Side-chain substitutions in a minibinder against a DUF1499 protein

The target is a DUF1499 domain-containing protein from Aurantimonadaceae.

Target sequence: MASPLETLWTRLAGPADQGPVDFAHLQRRSVPNDALAASPGAASGKVDLALPVYADAPDALLRRLDAYVAGDGNIERVDDRANPTYRRYVVRTRLLRFPDTVDAEALPAEGGGALLRLYARSQLGKGDFGANAKRLARWAAGLAGI

Starting minibinder: MDREELRYVDHQLRMLEEAVRGFSPPVRRFARTLRRNYREAVRQYERGEISEEEFEEKFRAQKMALLRKLAREEERAR

Folding the sequences together gives this model.
Amino acid sequence: MASPLETLWTRLAGPADQGPVDFAHLQRRSVPNDALAASPGAASGKVDLALPVYADAPDALLRRLDAYVAGDGNIERVDDRANPTYRRYVVRTRLLRFPDTVDAEALPAEGGGALLRLYARSQLGKGDFGANAKRLARWAAGLAGI
Amino acid sequence: MDREELRYVDHQLRMLEEAVRGFSPPVRRFARTLRRNYREAVRQYERGEISEEEFEEKFRAQKMALLRKLAREEERAR
Repeated sequence: MASPLETLWTRLAGPADQGPVDFAHLQRRSVPNDALAASPGAASGKVDLALPVYADAPDALLRRLDAYVAGDGNIERVDDRANPTYRRYVVRTRLLRFPDTVDAEALPAEGGGALLRLYARSQLGKGDFGANAKRLARWAAGLAGI
Repeated sequence: MDREELRYVDHQLRMLEEAVRGFSPPVRRFARTLRRNYREAVRQYERGEISEEEFEEKFRAQKMALLRKLAREEERAR
């Protein structure tokens, strides 16, 4: 059951899960409340954080991402699990429980391994003070450490 | 909590006040009072008058009290 605060956020801004993004046609938001991290060649347009090419197969890479985020009670996986190389998460901020959405997709890399793209976006507010970009940097570092 | 995180939470509360401008008076009062309470608790914490743990509990308790008050005010307005 959602807390009273989370219930209020849903009433004000809609469901915490903002739904899937289509990475192939991703358009960056006109307000500074999103961030994109991507391996070389995995995204067009503005990329806020470069990611490496990973040695993992695409599905294995996303399992490693799940292992990293599973240690954080503020992160819930919310995709329908229909695509083994796509995942989506709701991340709630510590004090206010504001929801953000992070989409993750892994693609086969030429020569083996996987490319990764991560898109983080706020639900509420027109600016995030770089919070989404910092989140993606933390996730990238955590992924490198496992 | 570091100073940057404290400022980001204040920014979120300001954005909340902006988001609720078209809502009922009880909702607007909730948002305004929540930010006022947050800023006072931050001042106490930054002055060393309360610990980080005391700050978090104080703000948590204030949030819950304001949510209960909002629920009562909206019930009376129906």

All structures and binding effects here are computational predictions, not experimental measurements.

Swap Phe23 to Met and Leu34 to Phe in the binder, and it is predicted to bind much like the starting design. Met23 rests on the target's Leu12, as the phenylalanine does, and Phe34 makes fuller contact with target Leu96. However, binder Leu70 leaves target Leu8, and Lys63 loses its hydrogen bond to the backbone of target Leu95. Gains and losses may cancel, and the starting design remains the reference.

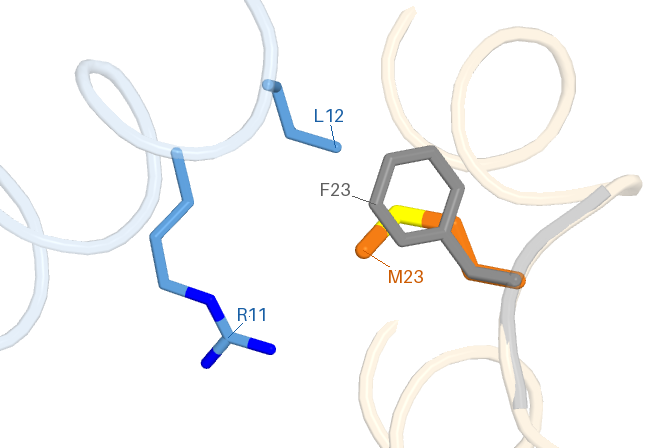
Phe23 to Met beside target Arg11 and Leu12, with the old side chain gray, the new one orange and target residues blue. Each close-up shows one of several predicted models, with close polar atoms joined by dashes; the text follows the consensus of the predictions, so the two can differ.

For predicted binding, Tyr8 to Glu with Leu70 to Ile is strongly detrimental. Tyr8, on the binder's first helix, lies across target Asp128, Phe129 and Ala131, whereas glutamate only grazes the target's Ala131 and Lys134. Ile70, on the third helix, loses contact with target Leu8. Both positions give up packing, and a carboxylate may be unwelcome near that aspartate.

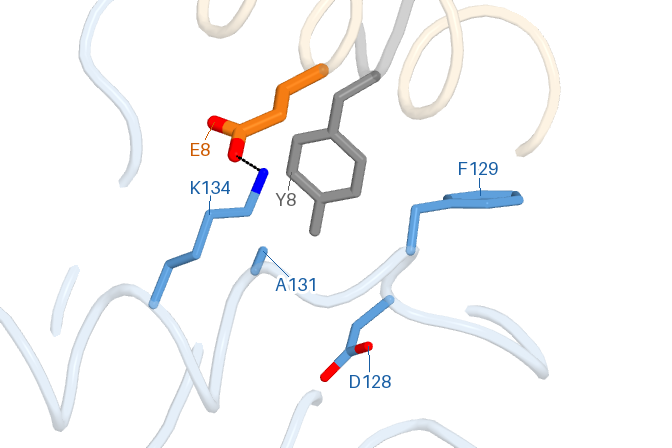
Tyr8 to Glu, with target Asp128, Phe129, Ala131 and Lys134.

The thing to know about Tyr8 to Gln with Met15 to Ile is that the pair strengthens the modelled interaction. Gln8 replaces ring packing with a hydrogen bond to the backbone of target Phe129. Where Met15 meets the target's Gly125, branched Ile15 also reaches its Phe98, Leu124 and Phe129, plausibly burying more hydrophobic surface. Binder Gln12 gains a hydrogen bond to target Thr93 too. This candidate becomes the reference.

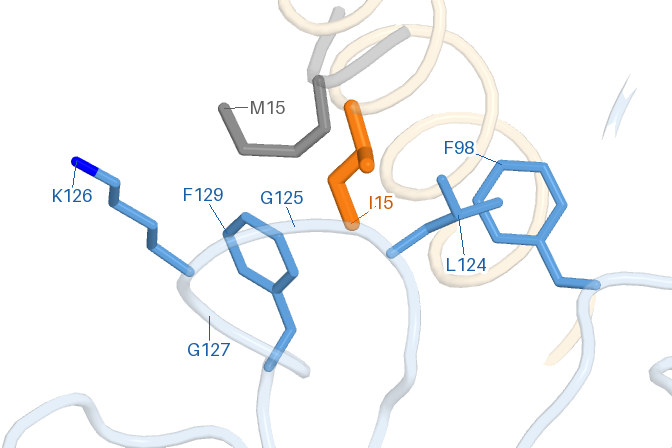
Met15 to Ile, with target Phe98, Leu124, Gly125, Lys126, Gly127 and Phe129.

With His11 to Ile and Phe30 to Val, the complex is predicted to bind less tightly than the reference. Ile11 keeps the histidine's contact with target Phe129, but valine, on the second helix, seems too short to reach target Leu8 as Phe30 does. The binder also loses the Gln8 hydrogen bond and brings Arg7 near the like-charged target Lys134.

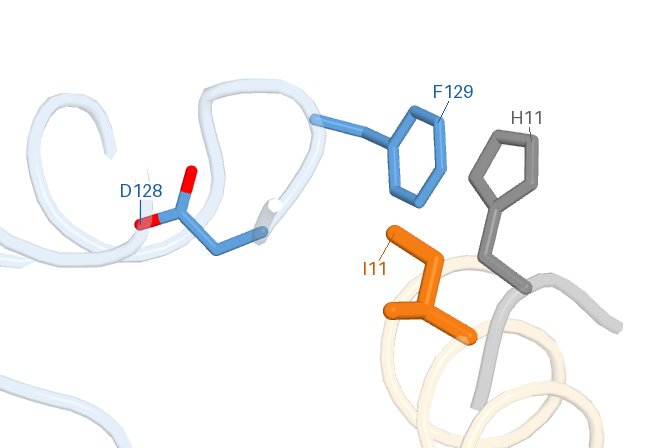
His11 to Ile, with target Asp128 and Phe129.

After Tyr38 to Asp and Glu56 to Gln, the modelled interface is plausibly less stable. Asp38 lacks the tyrosine's light touch on target Leu95. Gln56 lies against that leucine and hydrogen bonds to the backbone of target Arg94, but gives up the glutamate's salt bridge to the arginine. That may be a poor trade, though the Gln8 hydrogen bond disappears as well.

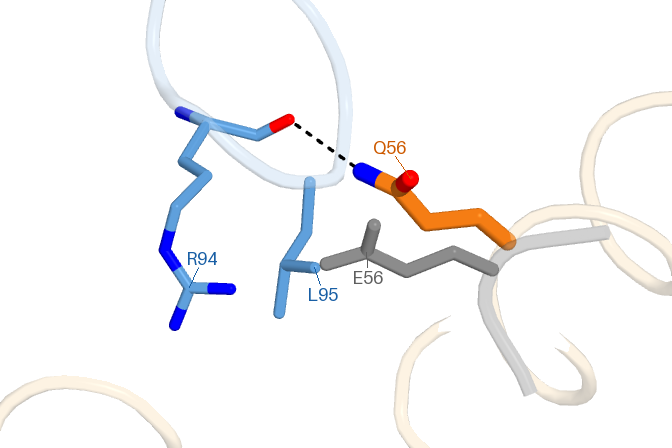
Glu56 to Gln near target Arg94 and Leu95, with the old binder superposed on the new pose.

Bring in Gln12 to Ile and Phe59 to His, and the expected result is a far weaker binder, with no reliable placement on the target. In the reference, Gln12 hydrogen bonds to the target's Thr93 and nestles against its Leu96 and Phe98, while Phe59 also covers that leucine. Isoleucine cannot make the side-chain bond and histidine is more polar than phenylalanine, so either could be responsible.

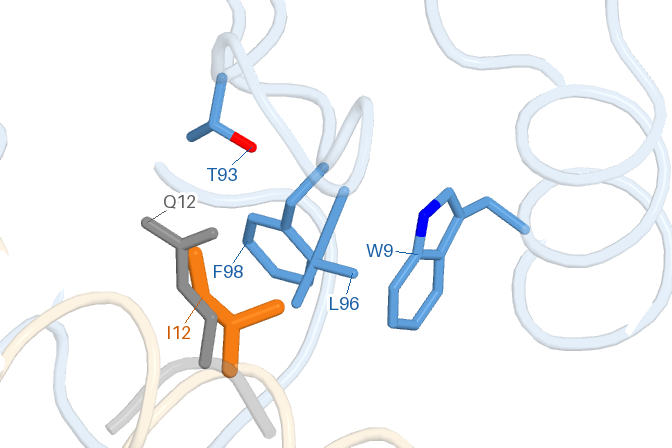
Gln12 to Ile, with target Trp9, Thr93, Leu96 and Phe98.

Leu13 to Arg with Leu34 to His is highly detrimental to predicted binding, and again the docking is too uncertain to interpret. In the reference, Leu13 sits against target Leu96 and Leu34 brushes it. Charged or polar groups are probably a poor match for this hydrophobic side chain.

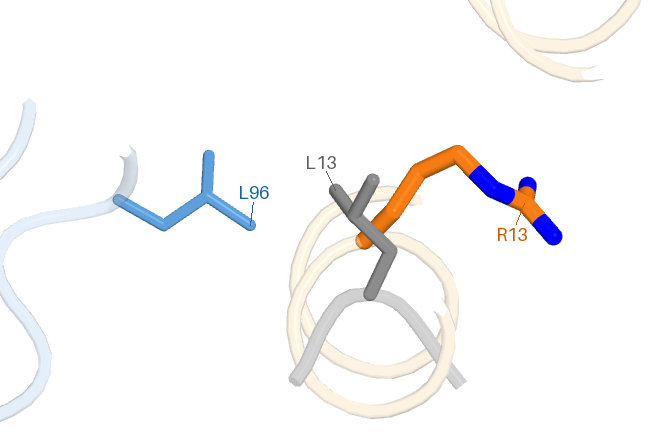
Leu13 to Arg, with target Leu96.

Together, Lys63 to Leu and Ala71 to Tyr strengthen the computed interaction. Leu63 exchanges the lysine's hydrogen bond to the backbone of target Leu95 for hydrophobic contact with target Leu5. Ala71 makes no lasting contact, but tyrosine is long enough to hydrogen bond to the backbone of target Pro4. Both plausibly secure the binder's third helix against the target's N-terminal helix, and both enter the reference.

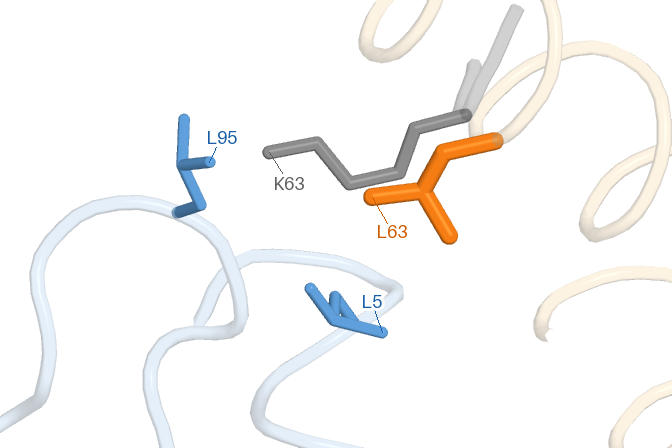
Lys63 to Leu, with target Leu5 and Leu95.

The complex carrying Glu5 to Leu and Tyr71 to Ala is predicted to bind far less tightly than the reference. Leu5 on the binder still touches target Arg94 but cannot form the glutamate's salt bridge. Ala71 gives back the hydrogen bond to target Pro4, and the Gln8 bond is lost too. These polar links probably matter, though their shares cannot be separated.

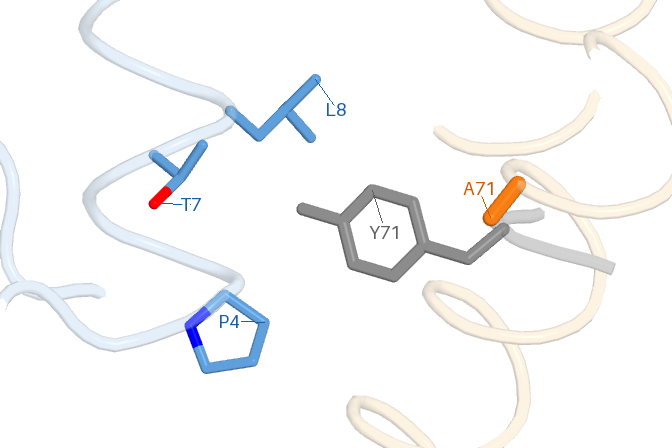
Tyr71 to Ala, with target Pro4, Thr7 and Leu8.

Following Leu16 to Lys and Tyr71 to Lys, the interface is plausibly much less stable, and the prediction settles on no dependable arrangement. Leu16 ordinarily leans on target Trp9, where burying a charge is likely to be costly. Replacing Tyr71 also removes the hydroxyl suited to bonding with target Pro4.

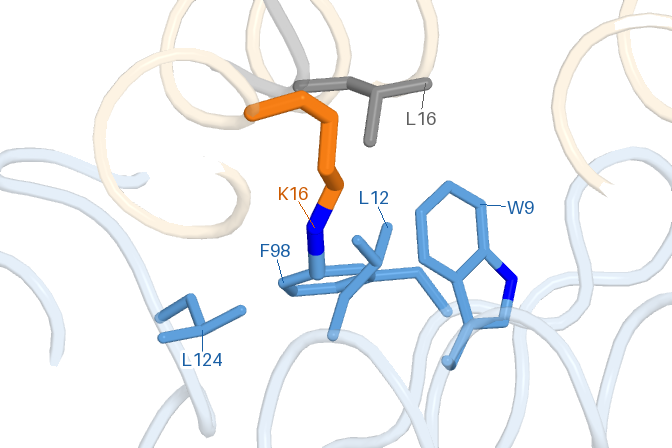
Leu16 to Lys, with target Trp9, Leu12, Phe98 and Leu124.

Swap Gln12 to Ala and Glu74 to Arg, and the binder comes out far weaker in prediction, its position on the target unresolved. Alanine has neither the reach nor the amide that Gln12 uses around target Thr93. Arg74 puts a positive charge where glutamate pairs with target Arg11, inviting repulsion.

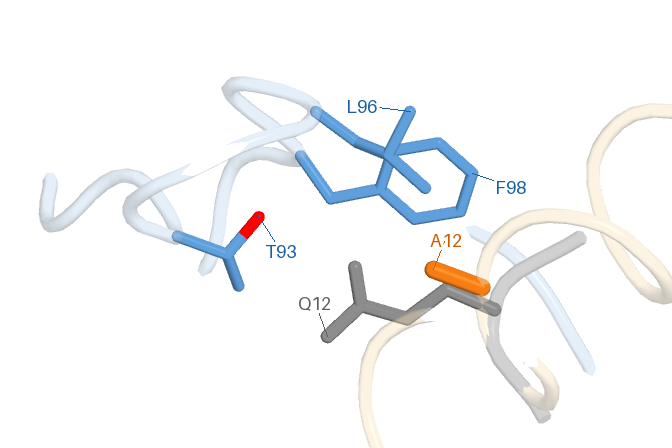
Gln12 to Ala near target Thr93, Leu96 and Phe98, with the variant superposed on the earlier design's pose.

For modelled binding, Leu34 to Ile with Phe55 to Leu is severely detrimental. Ile34 loses only a glancing contact with target Leu96, and position 55 has no steady contact before or after, so direct contacts hardly explain the drop. Binder Phe30 and Leu70 both leave target Leu8, however, and Leu67 leaves target Leu5. Altered packing between the binder's own helices may be shifting its binding face.

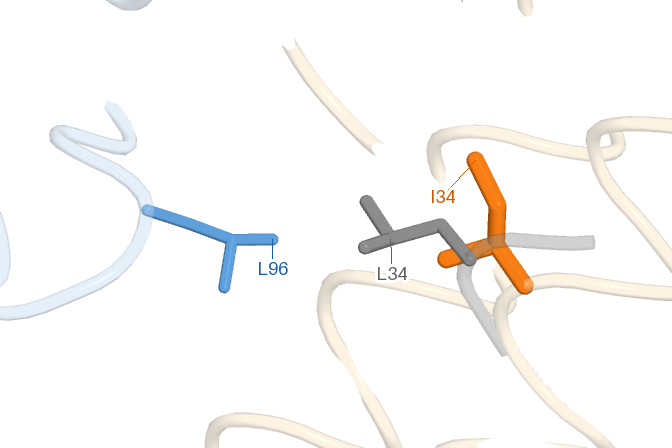
Leu34 to Ile, with target Leu96.

What Arg7 to Val with Glu74 to Gln does is weaken the predicted interaction. Neither residue at position 7 holds on to the target, and Gln74 turns the salt bridge with target Arg11 into a hydrogen bond. Further away, binder Val20 and Phe23 lose target Leu12, and Phe30 loses target Leu8, which may matter more than the missing charge.

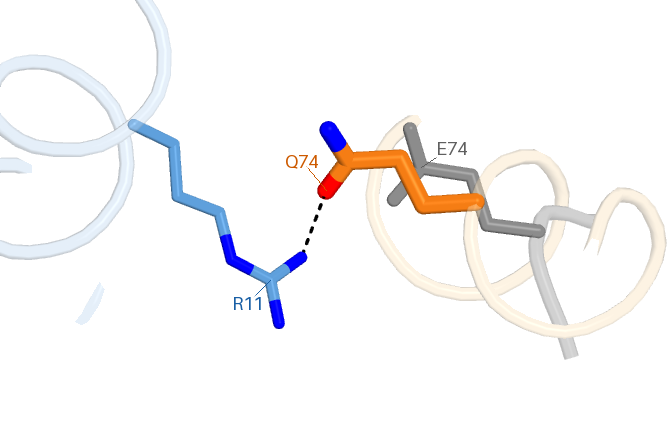
Glu74 to Gln, with target Arg11.

With Ala19 to Leu and Glu74 to Leu, the complex is predicted to bind more tightly than the reference. Ala19 only skims target Leu124, whereas leucine reaches target Leu12. Leu74 scarcely meets target Arg11, but binder Tyr71 adds a hydrogen bond to the backbone of target Leu8. The salt bridge is therefore dispensable in this combination, perhaps offset by the added packing. This candidate is the new reference.

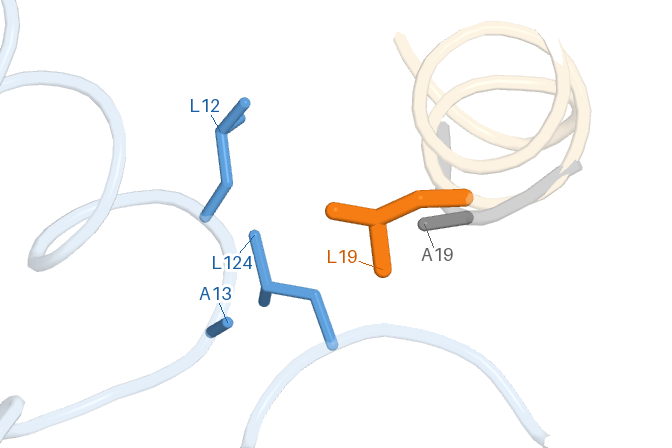
Ala19 to Leu, with target Leu12, Ala13 and Leu124.

The computed interface after Gln12 to His and Phe30 to Trp is plausibly far less stable. His12 retains contact with target Thr93, Leu96 and Phe98 but lacks the hydrogen bond to the threonine, and the Gln8 bond goes too. Trp30 loses target Leu8, as valine does, suggesting that shape counts here more than bulk.

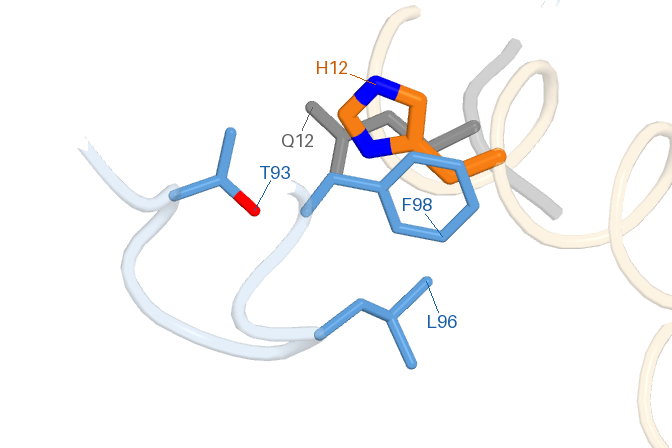
Gln12 to His, with target Thr93, Leu96 and Phe98.

Put in Gln12 to Ala and Leu67 to Phe, and the prediction is a much weaker binder with no trustworthy binding mode. Alanine again removes the amide that bonds to target Thr93. Leu67 fits among target Pro4, Leu5 and Leu8, where a rigid ring may be too large.

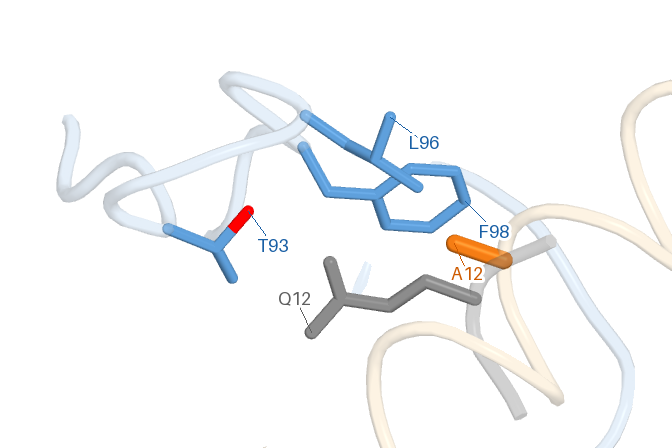
Gln12 to Ala in the Phe67 variant, with target Thr93, Leu96 and Phe98.

The best design overall carries Tyr8 to Gln, Met15 to Ile, Ala19 to Leu, Lys63 to Leu, Ala71 to Tyr and Glu74 to Leu. It is predicted to bind far better than the starting design, with a confidently modelled interface.

Its sequence: MDREELRQVDHQLRILEELVRGFSPPVRRFARTLRRNYREAVRQYERGEISEEEFEEKFRAQLMALLRKLYRELERAR

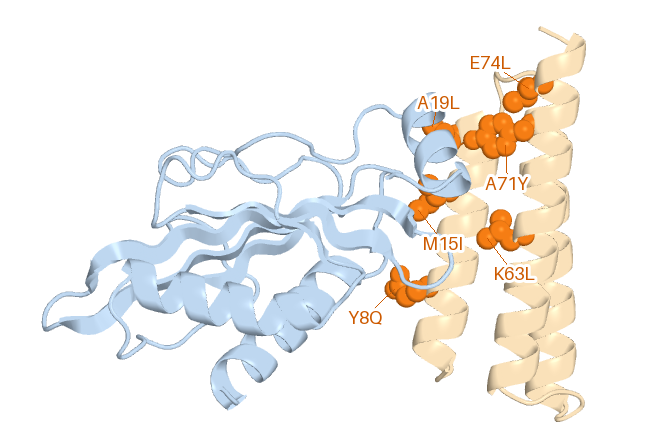
The whole final complex, target pale blue and binder pale orange, with side chains that differ from the start as orange spheres.

The predictions favor well-fitted hydrophobic side chains over two neighboring regions of this target. Its N-terminal helix takes binder Leu63, Leu67, Leu70 and Phe30 around Pro4, Leu5 and Leu8, with binder Leu16 on its Trp9 and Leu19, Val20 and Phe23 on its Leu12. In the other region, binder Val9, Leu13 and Phe59 surround target Leu96, while Ile15 covers target Phe98 and Leu124.

They also favor particular polar partners. Binder Gln12 bonds to target Thr93, and every candidate replacing it fares far worse, although always with a second substitution. Binder Gln8 bonds to the backbone of target Phe129, and Tyr71 to that of target Pro4 and Leu8. Binder Glu5 and Glu56 pair with target Arg94, and Glu4 with target Lys134, while position 74 need not be acidic.

Since the substitutions come in pairs, the cautions are inferences. The predictions argue against charges at binder positions 8, 13 and 16, removing the acids facing target Arg94, resizing Phe30 or Leu67, and treating Leu34 and Phe55 as free to change just because they make little contact with the target.